The target was a PTS EIIA type-2 domain-containing protein.

Target sequence: MKKIILWEPSFTVLNKASLLEAITDYLVKHGLIKDQKEAIIAINKREILGSTLIAPNLAIPHLKSYAIREAALIFVKLQNTLTDWQKDSQVERFIFTIVPEKCPVADLKMLKYFYIKLADDKKMEIFSHGSQKEIQKIL

Starting binder sequence: SEEEKERLIAELRRRAEGFDEDDRALVKLFARFLEGFPVEIVRLVYDRFEAAPGEGGVFELLYPFLTHLDPSDPAFFRR

In silico complex, binder last:
Amino acid sequence: MKKIILWEPSFTVLNKASLLEAITDYLVKHGLIKDQKEAIIAINKREILGSTLIAPNLAIPHLKSYAIREAALIFVKLQNTLTDWQKDSQVERFIFTIVPEKCPVADLKMLKYFYIKLADDKKMEIFSHGSQKEIQKIL
Amino acid sequence: SEEEKERLIAELRRRAEGFDEDDRALVKLFARFLEGFPVEIVRLVYDRFEAAPGEGGVFELLYPFLTHLDPSDPAFFRR
């Protein structure tokens, strides 16, 4: 499973829609997804079902789709906060979890351990407020 | 109702107290996500959890609720 950190990328991100376009465009260009439009649809469908906010400034959007070529964790720290991710939210950190329809067991095990890390308060402090180097050590 | 959802989530947390460390952590995390879901989804999760009392596969049982869901699809709960 790939682990990627996009730290204050040069994307022009003004809102949720432009973030999703920028991230999925990146993923297409790096061969991780094969259908940008379907990936955006799948992310939006998941967000409608229930919140992915896990801290006031951190969301963990999830998607499982035929459009995903391989499993990955993509940590994104924006230069500016988004106020339209959810009502009354100010979010600048995202961990995108992307999973193919037929995900290898080894990748599912890595996802399990990632979610266990999210339950650890010290690791959540690092994901929420930590530096790029600190996040690289625990992601 | 929101009251039913809170009761179901509290019961899920209570039942997990007897699980091993990893499964307790997973239930702690998933319970937080379930607070943001509609009660009908939480009810389906709880019913699935009751059918598989206290045993391994907590990740496999609960993870589908994080990635993509059609809770009306019976195949959703086959694993």
């Amino acid at each position: 499973m790939k682990k990627i950190i996009l730290w204050e990328p040069s994307f022009t991100v003004l809102n949720k829609a432009s973030l999703l376009e920028a991230i999925t465009d990146y993923l297409v260009k790096h061969g991780l997804i094969k259908d940008q439009k379907e990936a955006i649809i799948a992310i939006n469908k998941r967000e409608i079902l229930g919140s992915t906010l896990i801290a006031p400034n951190l969301a963990i959007p999830h998607l499982k789709s035929y459009a995903i070529r391989e499993a990955a964790l993509i940590f994104v720290k924006l230069q500016n906060t988004l106020t339209d991710w959810q009502k009354d939210s100010q979010v600048e950190r995202f961990i995108f979890t992307i999973v193919p329809e037929k995900c290898p067991v080894a990748d599912l095990k890595m996802l399990k351990y990632f979610y266990i890390k999210l339950a650890d308060d010290k690791k959540m402090e690092i994901f929420s407020h930590g530096s790029q180097k600190e996040i690289q050590k625990i992601l | 109702s929101e009251e039913e959802k809170e009761r179901l989530i509290a019961e899920l947390r209570r039942r997990a107290e007897g699980f091993d460390e990893d499964d307790r952590a997973l239930v702690k995390l998933f319970a937080r996500f379930l607070e943001g879901f509609p009660v009908e989804i939480v009810r389906l999760v709880y019913d699935r959890f009751e059918a598989a009392p206290g045993e391994g596969g907590v990740f496999e049982l609960l993870y589908p609720f994080l990635t993509h869901l059609d809770p009306s699809d019976p195949a959703f709960f086959r694993r």

All structures and outcomes described here were predicted computationally, and none has been tested in the laboratory.

Trial 1 introduced R32→K, F37→Y, I41→F and L69→K into the starting binder, the initial reference. R32 in helix 2 hydrogen-bonded to the backbone of target I54, and loop residue F37 lay against target R46, L49 and G50. Loop residue L69 also touched target L49, while I41 in helix 3 had no consistent partner. Predicted binding was essentially unchanged. K32 kept the backbone bond and Y37 hydrogen-bonded to target R46, whereas F41 and K69 made little contact.

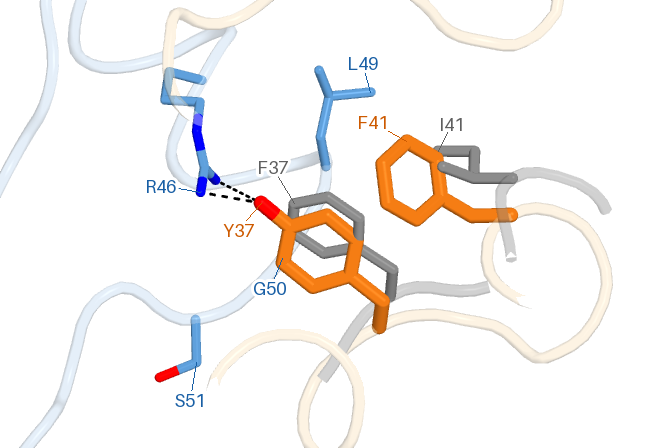
F37→Y and I41→F near target R46, L49, G50 and S51, with old side chains in gray, new ones in orange and target residues in blue. Only one of the repeated predictions is pictured each time, with dashes for its possible hydrogen bonds; some don't hold up in repeat predictions, and the text doesn't count them.

Trial 2 tested F37→Y alone, beside target R46, L49 and G50. The modelled interaction held level, and the mutation was not kept. The hydrogen bond gained to target R46 may have offset the contact lost with target L49.

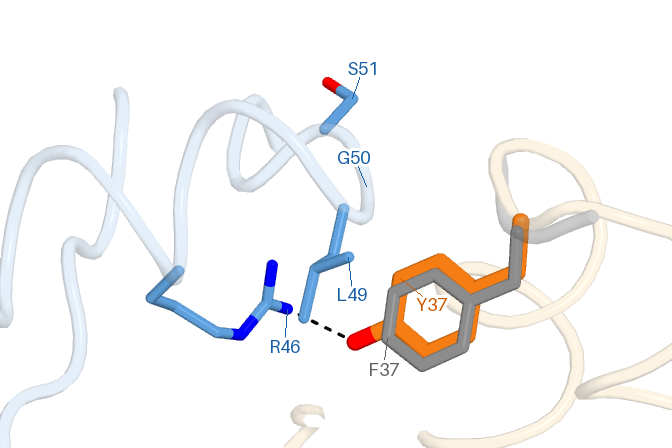
F37→Y beside target R46, L49, G50 and S51.

Trial 3 combined D22→F (helix 2), F37→K, Y63→W (helix 4) and H68→N (loop). The original residues touched target I116, the R46 patch, Y115 and K64, respectively. The set was predicted to impair binding severely. The binder could not be placed reliably, so no contact explained the loss.

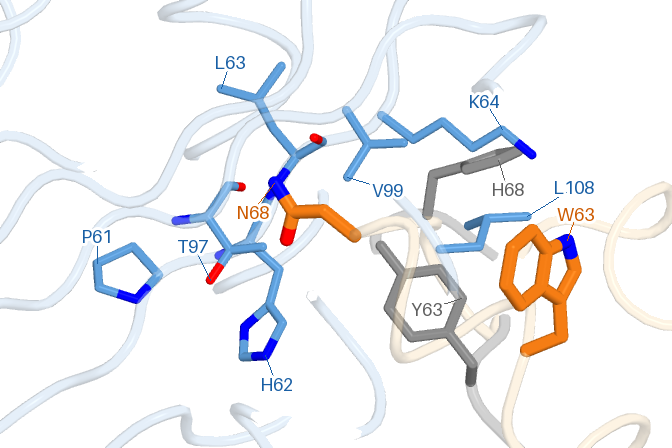
Y63→W and H68→N overlaid on the reference pose, near target H62, K64, V99 and L108.

Trial 4 made Y63→W, F65→Q and L66→F in helix 4, plus L69→I. Y63 and L66 touched target Y115, with L66 also reaching target H62; F65 grazed target R46, and L69 met target L49. Predicted binding stayed about the same, and the reference stood. W63 additionally reached target V99 and L111, perhaps compensating for F66, which retained only its backbone hydrogen bond to target R46.

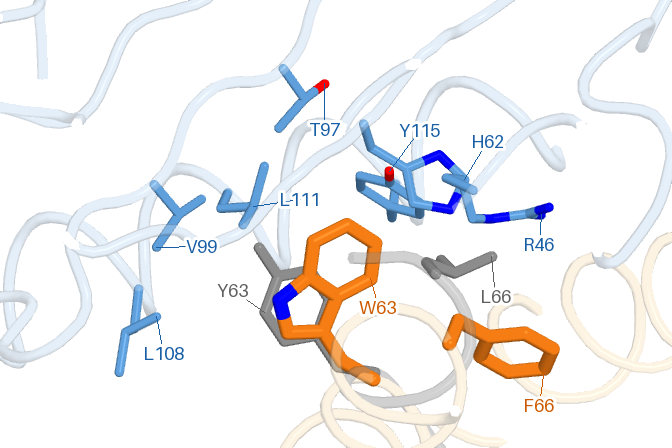
Y63→W and L66→F with target R46, H62, V99, L111 and Y115.

Trial 5 comprised A51→S (helix 3) and the loop mutations H68→G, L69→R and R79→Q. H68 and L69 rested on target K64 and L49, respectively, while the other two lacked stable contacts. The modelled interaction became stronger, and this variant became the reference. R69 formed a salt bridge with target E101 despite the nearby positive charge of target K64, and binder Y63 gained a hydrogen bond to target H62. The salt bridge plausibly helped, although no mutation was isolated here.

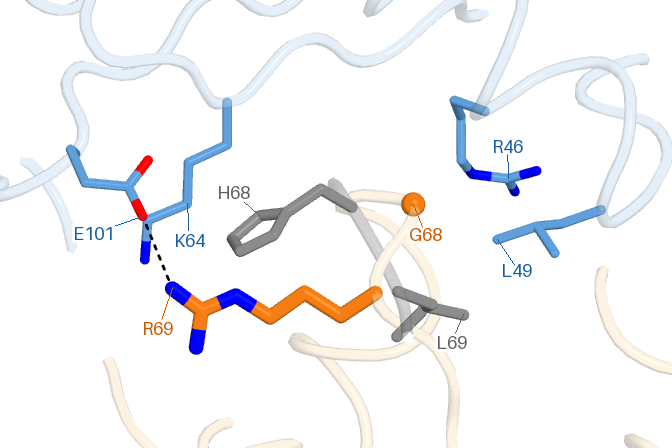
L69→R and H68→G with target R46, L49, K64 and E101.

Trial 6 made L26→K in helix 2, where leucine lay against target K112 and I116. Predicted binding fell sharply, and no dependable arrangement of the complex emerged. Lysine probably sacrificed a nonpolar contact while placing a like charge beside target K112.

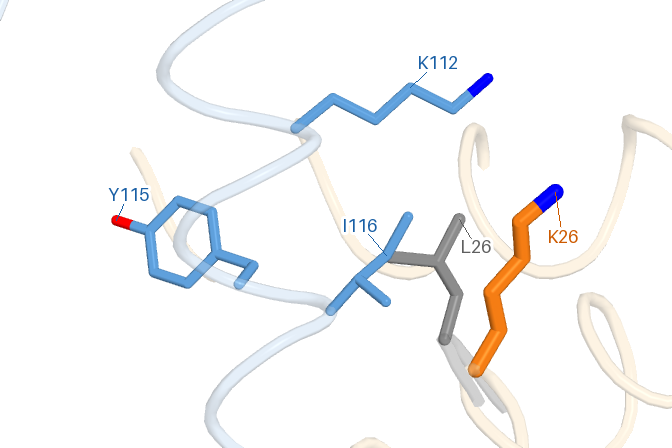
L26→K near target K112, Y115 and I116.

Trial 7 introduced G36→S at the end of helix 2, where glycine shared a backbone-to-backbone hydrogen bond with target S51. The mutation was predicted to improve binding greatly and was carried into the reference. S36 sat against target G50 and S51 and hydrogen-bonded to the latter's backbone, while binder P38 gained contact with target L49. A small polar side chain apparently fitted this target loop more snugly.

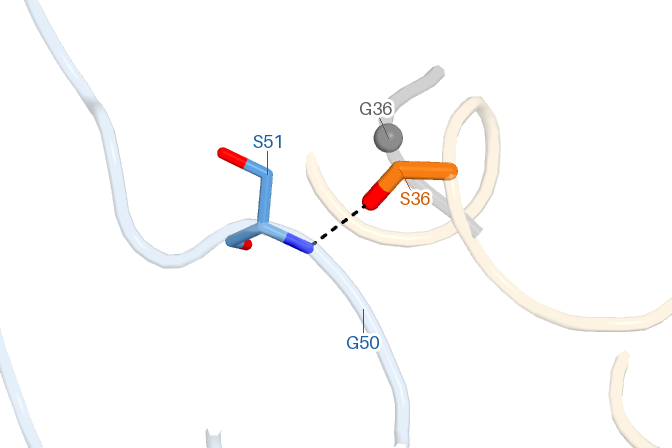
G36→S beside target G50 and S51.

Trial 8 combined R32→M, F59→E, R69→Y and R78→Q. F59 in helix 4 nestled among target L108, L111, K112 and Y115. R32 bonded to target I54, R69 paired with target E101, and loop residue R78 brushed target K64. The modelled interaction became much weaker. The binder shifted, and although E59 formed a salt bridge with target K112, the hydrophobic contacts at position 59 and the polar bonds at positions 32 and 69 disappeared. Any of these losses could have contributed.

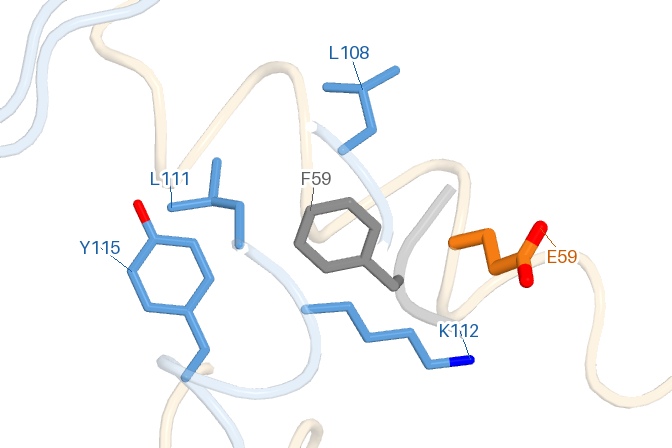
F59→E with target L108, L111, K112 and Y115.

Trial 9 tested Y63→R, replacing a tyrosine that hydrogen-bonded to target H62 and touched target L111 and Y115. A large drop in predicted binding followed. R63 touched target L108 but lay near the positive target K64, and binder F59 lost contact with target L111 and Y115. Charge repulsion and disrupted aromatic packing were likely causes.

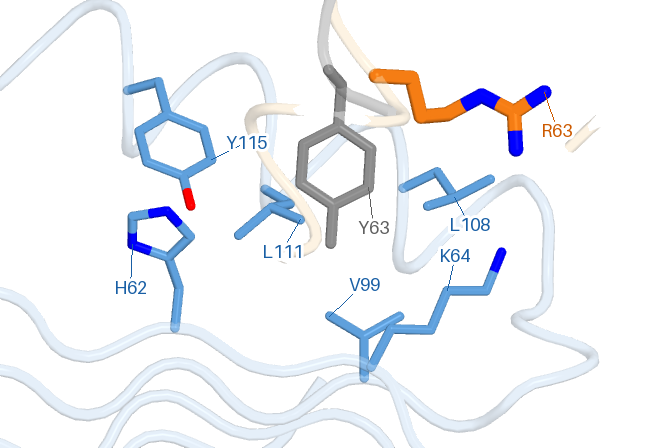
Y63→R among target H62, K64, L108, L111 and Y115.

Trial 10 made R69→I at the residue that leaned on target K64 and paired with target E101. This was predicted to impair binding substantially. I69 only skimmed target L49 and could form no salt bridge, suggesting that the charge pair mattered to the reference.

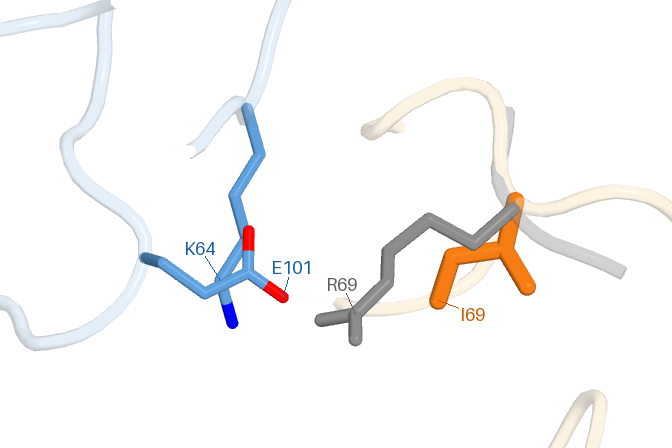
R69→I near target K64 and E101.

Trial 11 brought together L26→P, K28→I and L29→Y in helix 2, plus Y63→L. L26 touched target K112 and I116, K28 bonded to target A119 and D121, L29 met target I54, Y115 and L118, and Y63 engaged target H62, L111 and Y115. The modelled interaction weakened greatly, leaving the binder's position uncertain. Proline may have distorted the helix, but its effect could not be separated from the others.

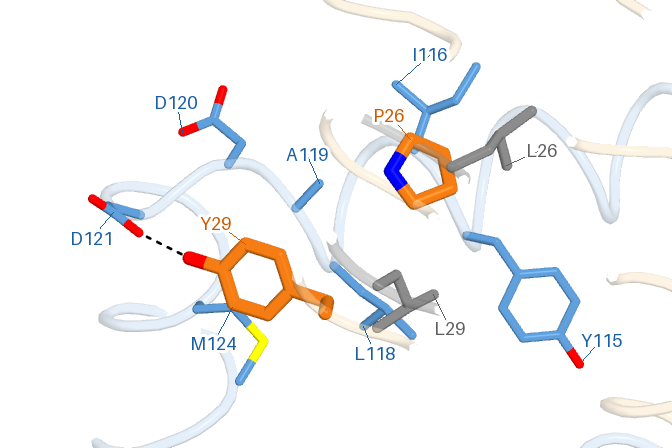
L29→Y and L26→P near target Y115, I116, L118, A119 and D121.

Trial 12, R78→A, shortened a side chain in marginal contact with target K64. Predicted binding hardly moved, and the reference was retained. Alanine made similarly faint contact, implying that the arginine contributed little.

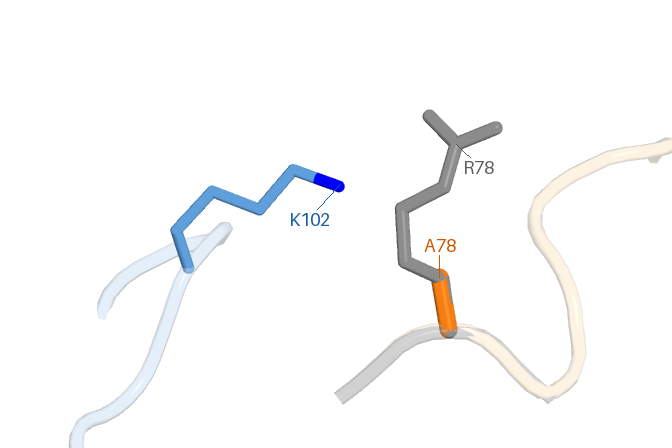
R78→A with target K102.

Trial 13 tested F59→E alone, in the site lined by target L108, L111, K112 and Y115. The modelled interaction was far weaker. E59 held no lasting contact, and binder L66 lost its backbone bond to target R46. A carboxylate seemed poorly suited to this largely nonpolar site, even with a lysine nearby.

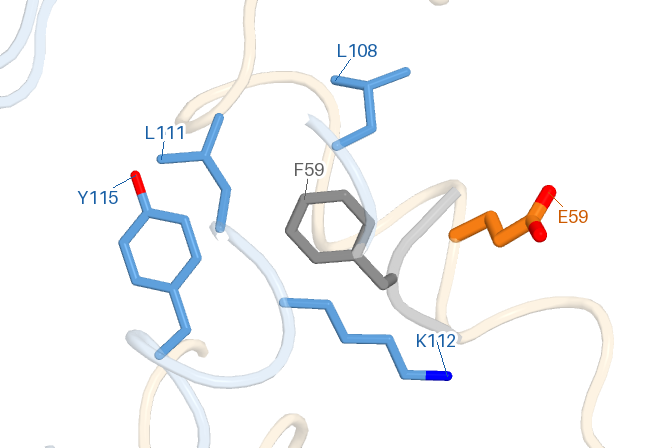
F59→E beside target L108, L111, K112 and Y115.

Trial 14 made R32→I, where arginine touched target I54 and hydrogen-bonded to its backbone. The mutation was predicted to impair binding. I32 merely grazed target L53, presumably because its short, nonpolar side chain lacked the reach and hydrogen-bond donor shared by arginine and lysine.

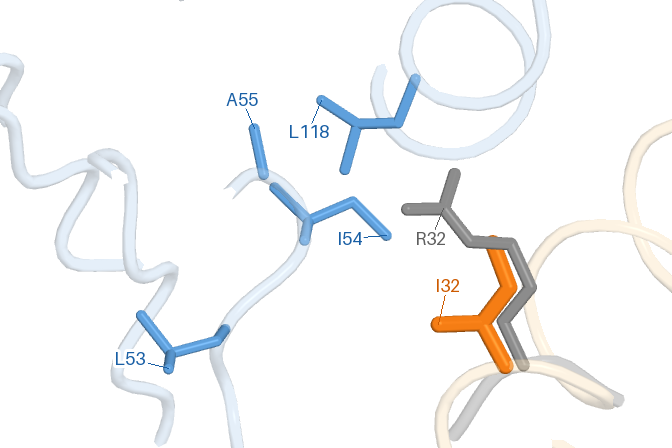
R32→I near target L53, I54, A55 and L118.

Trial 15, F59→Y, added a hydroxyl to the ring contacting target L108, L111, K112 and Y115. Predicted binding declined steeply. Y59 hydrogen-bonded to the backbone of target L108 and still touched target K112 and Y115, but no longer packed against either leucine. Accommodating the hydroxyl probably cost more than the new bond returned.

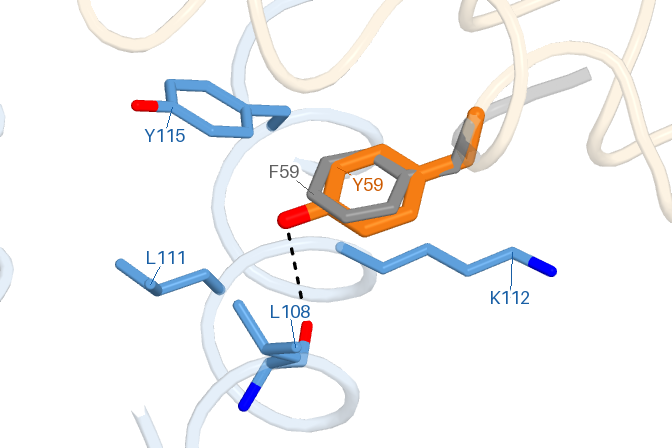
F59→Y among target L108, L111, K112 and Y115.

Trial 16 combined F33→L, F59→V, G68→Q and Q79→L. F33 in helix 2 touched target T52 and I60, and F59 occupied its nonpolar site. G68 lightly met target K45, R46 and L49, and Q79 touched target L108. The result was a much weaker modelled interaction. Q68 and L79 gained hydrogen bonds to target K64, but L33 and V59 lost most or all of the rings' contacts, which may have outweighed those gains.

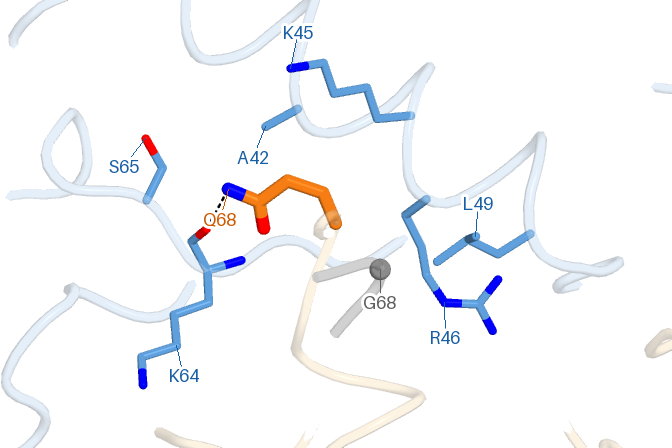
G68→Q with target A42, K45, R46, L49 and K64.

Trial 17 tested R78→Q alone, at the fringe of target K64. No appreciable change in binding was predicted, and the reference stayed. Q78 remained peripheral, consistent with the tolerance of alanine there.

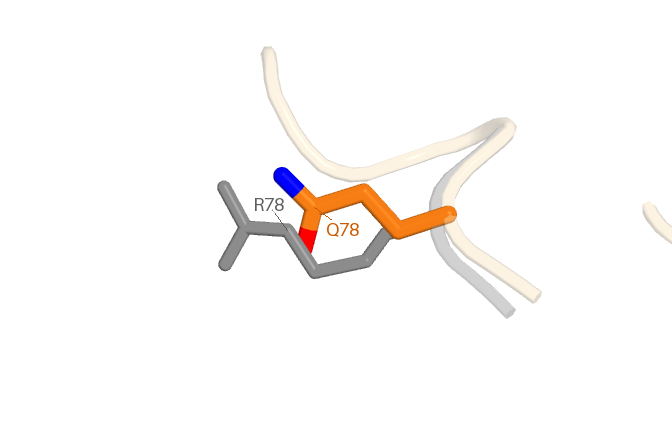
R78→Q, with no target residue close enough to be drawn.

Trial 18 introduced G68→R at the loop glycine lying loosely beside target K45, R46 and L49. The modelled interaction weakened markedly. R68 paired with target E101 close to the like-charged target K64, while binder R69 turned toward target E38 and A42. The new salt bridges apparently did not compensate for rearranging this loop.

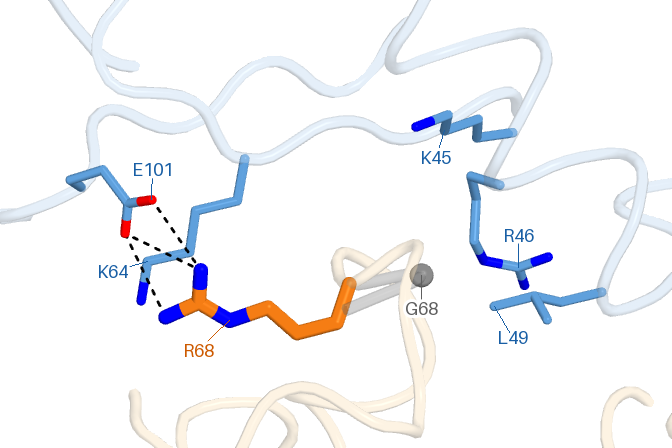
G68→R near target K45, R46, L49, K64 and E101.

The best design overall came from trial 7 and carried G36→S, A51→S, H68→G, L69→R and R79→Q. It had a confidently modelled interface and was predicted to bind far better than the starting binder.

Final binder sequence: SEEEKERLIAELRRRAEGFDEDDRALVKLFARFLESFPVEIVRLVYDRFESAPGEGGVFELLYPFLTGRDPSDPAFFRQ

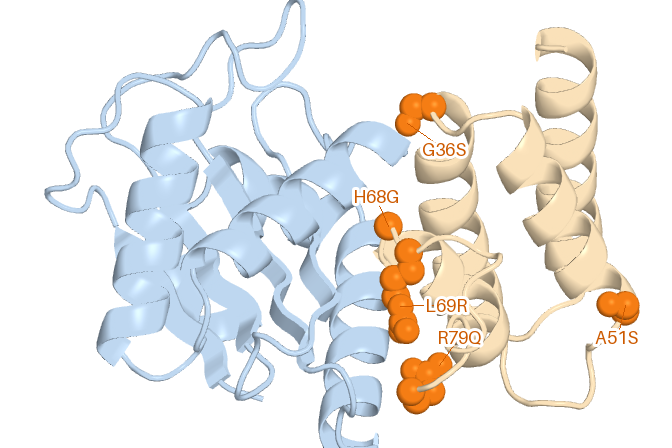
The final complex, with the target in pale blue, the binder in pale orange and side chains that differ from the start as orange spheres.

Overall, the predictions favored a hydrophobic interface built from binder helices 2 and 4. L26 and L29 covered the target surface around I54, Y115 and I116, F33 met target T52 and I60, and aromatic residues at 59 and 63 lay against target L111 and Y115. Position 59 preferred phenylalanine even to tyrosine, whereas position 63 accepted tyrosine or, in one combination, tryptophan. Around this core, the models favored serine at 36 against target G50 and S51, a long hydrogen-bond donor at 32 for the backbone of target I54, and arginine at 69 for target E101, preceded by glycine at 68. Binder K28 paired with target D121 but was never tested alone. Position 37 tolerated phenylalanine or tyrosine, and position 78 mattered little. The predictions argued against lysine at 26, glutamate at 59, arginine at 63 or 68 and isoleucine at 32 or 69, and against trading the core's nonpolar packing for an extra hydrogen bond or salt bridge.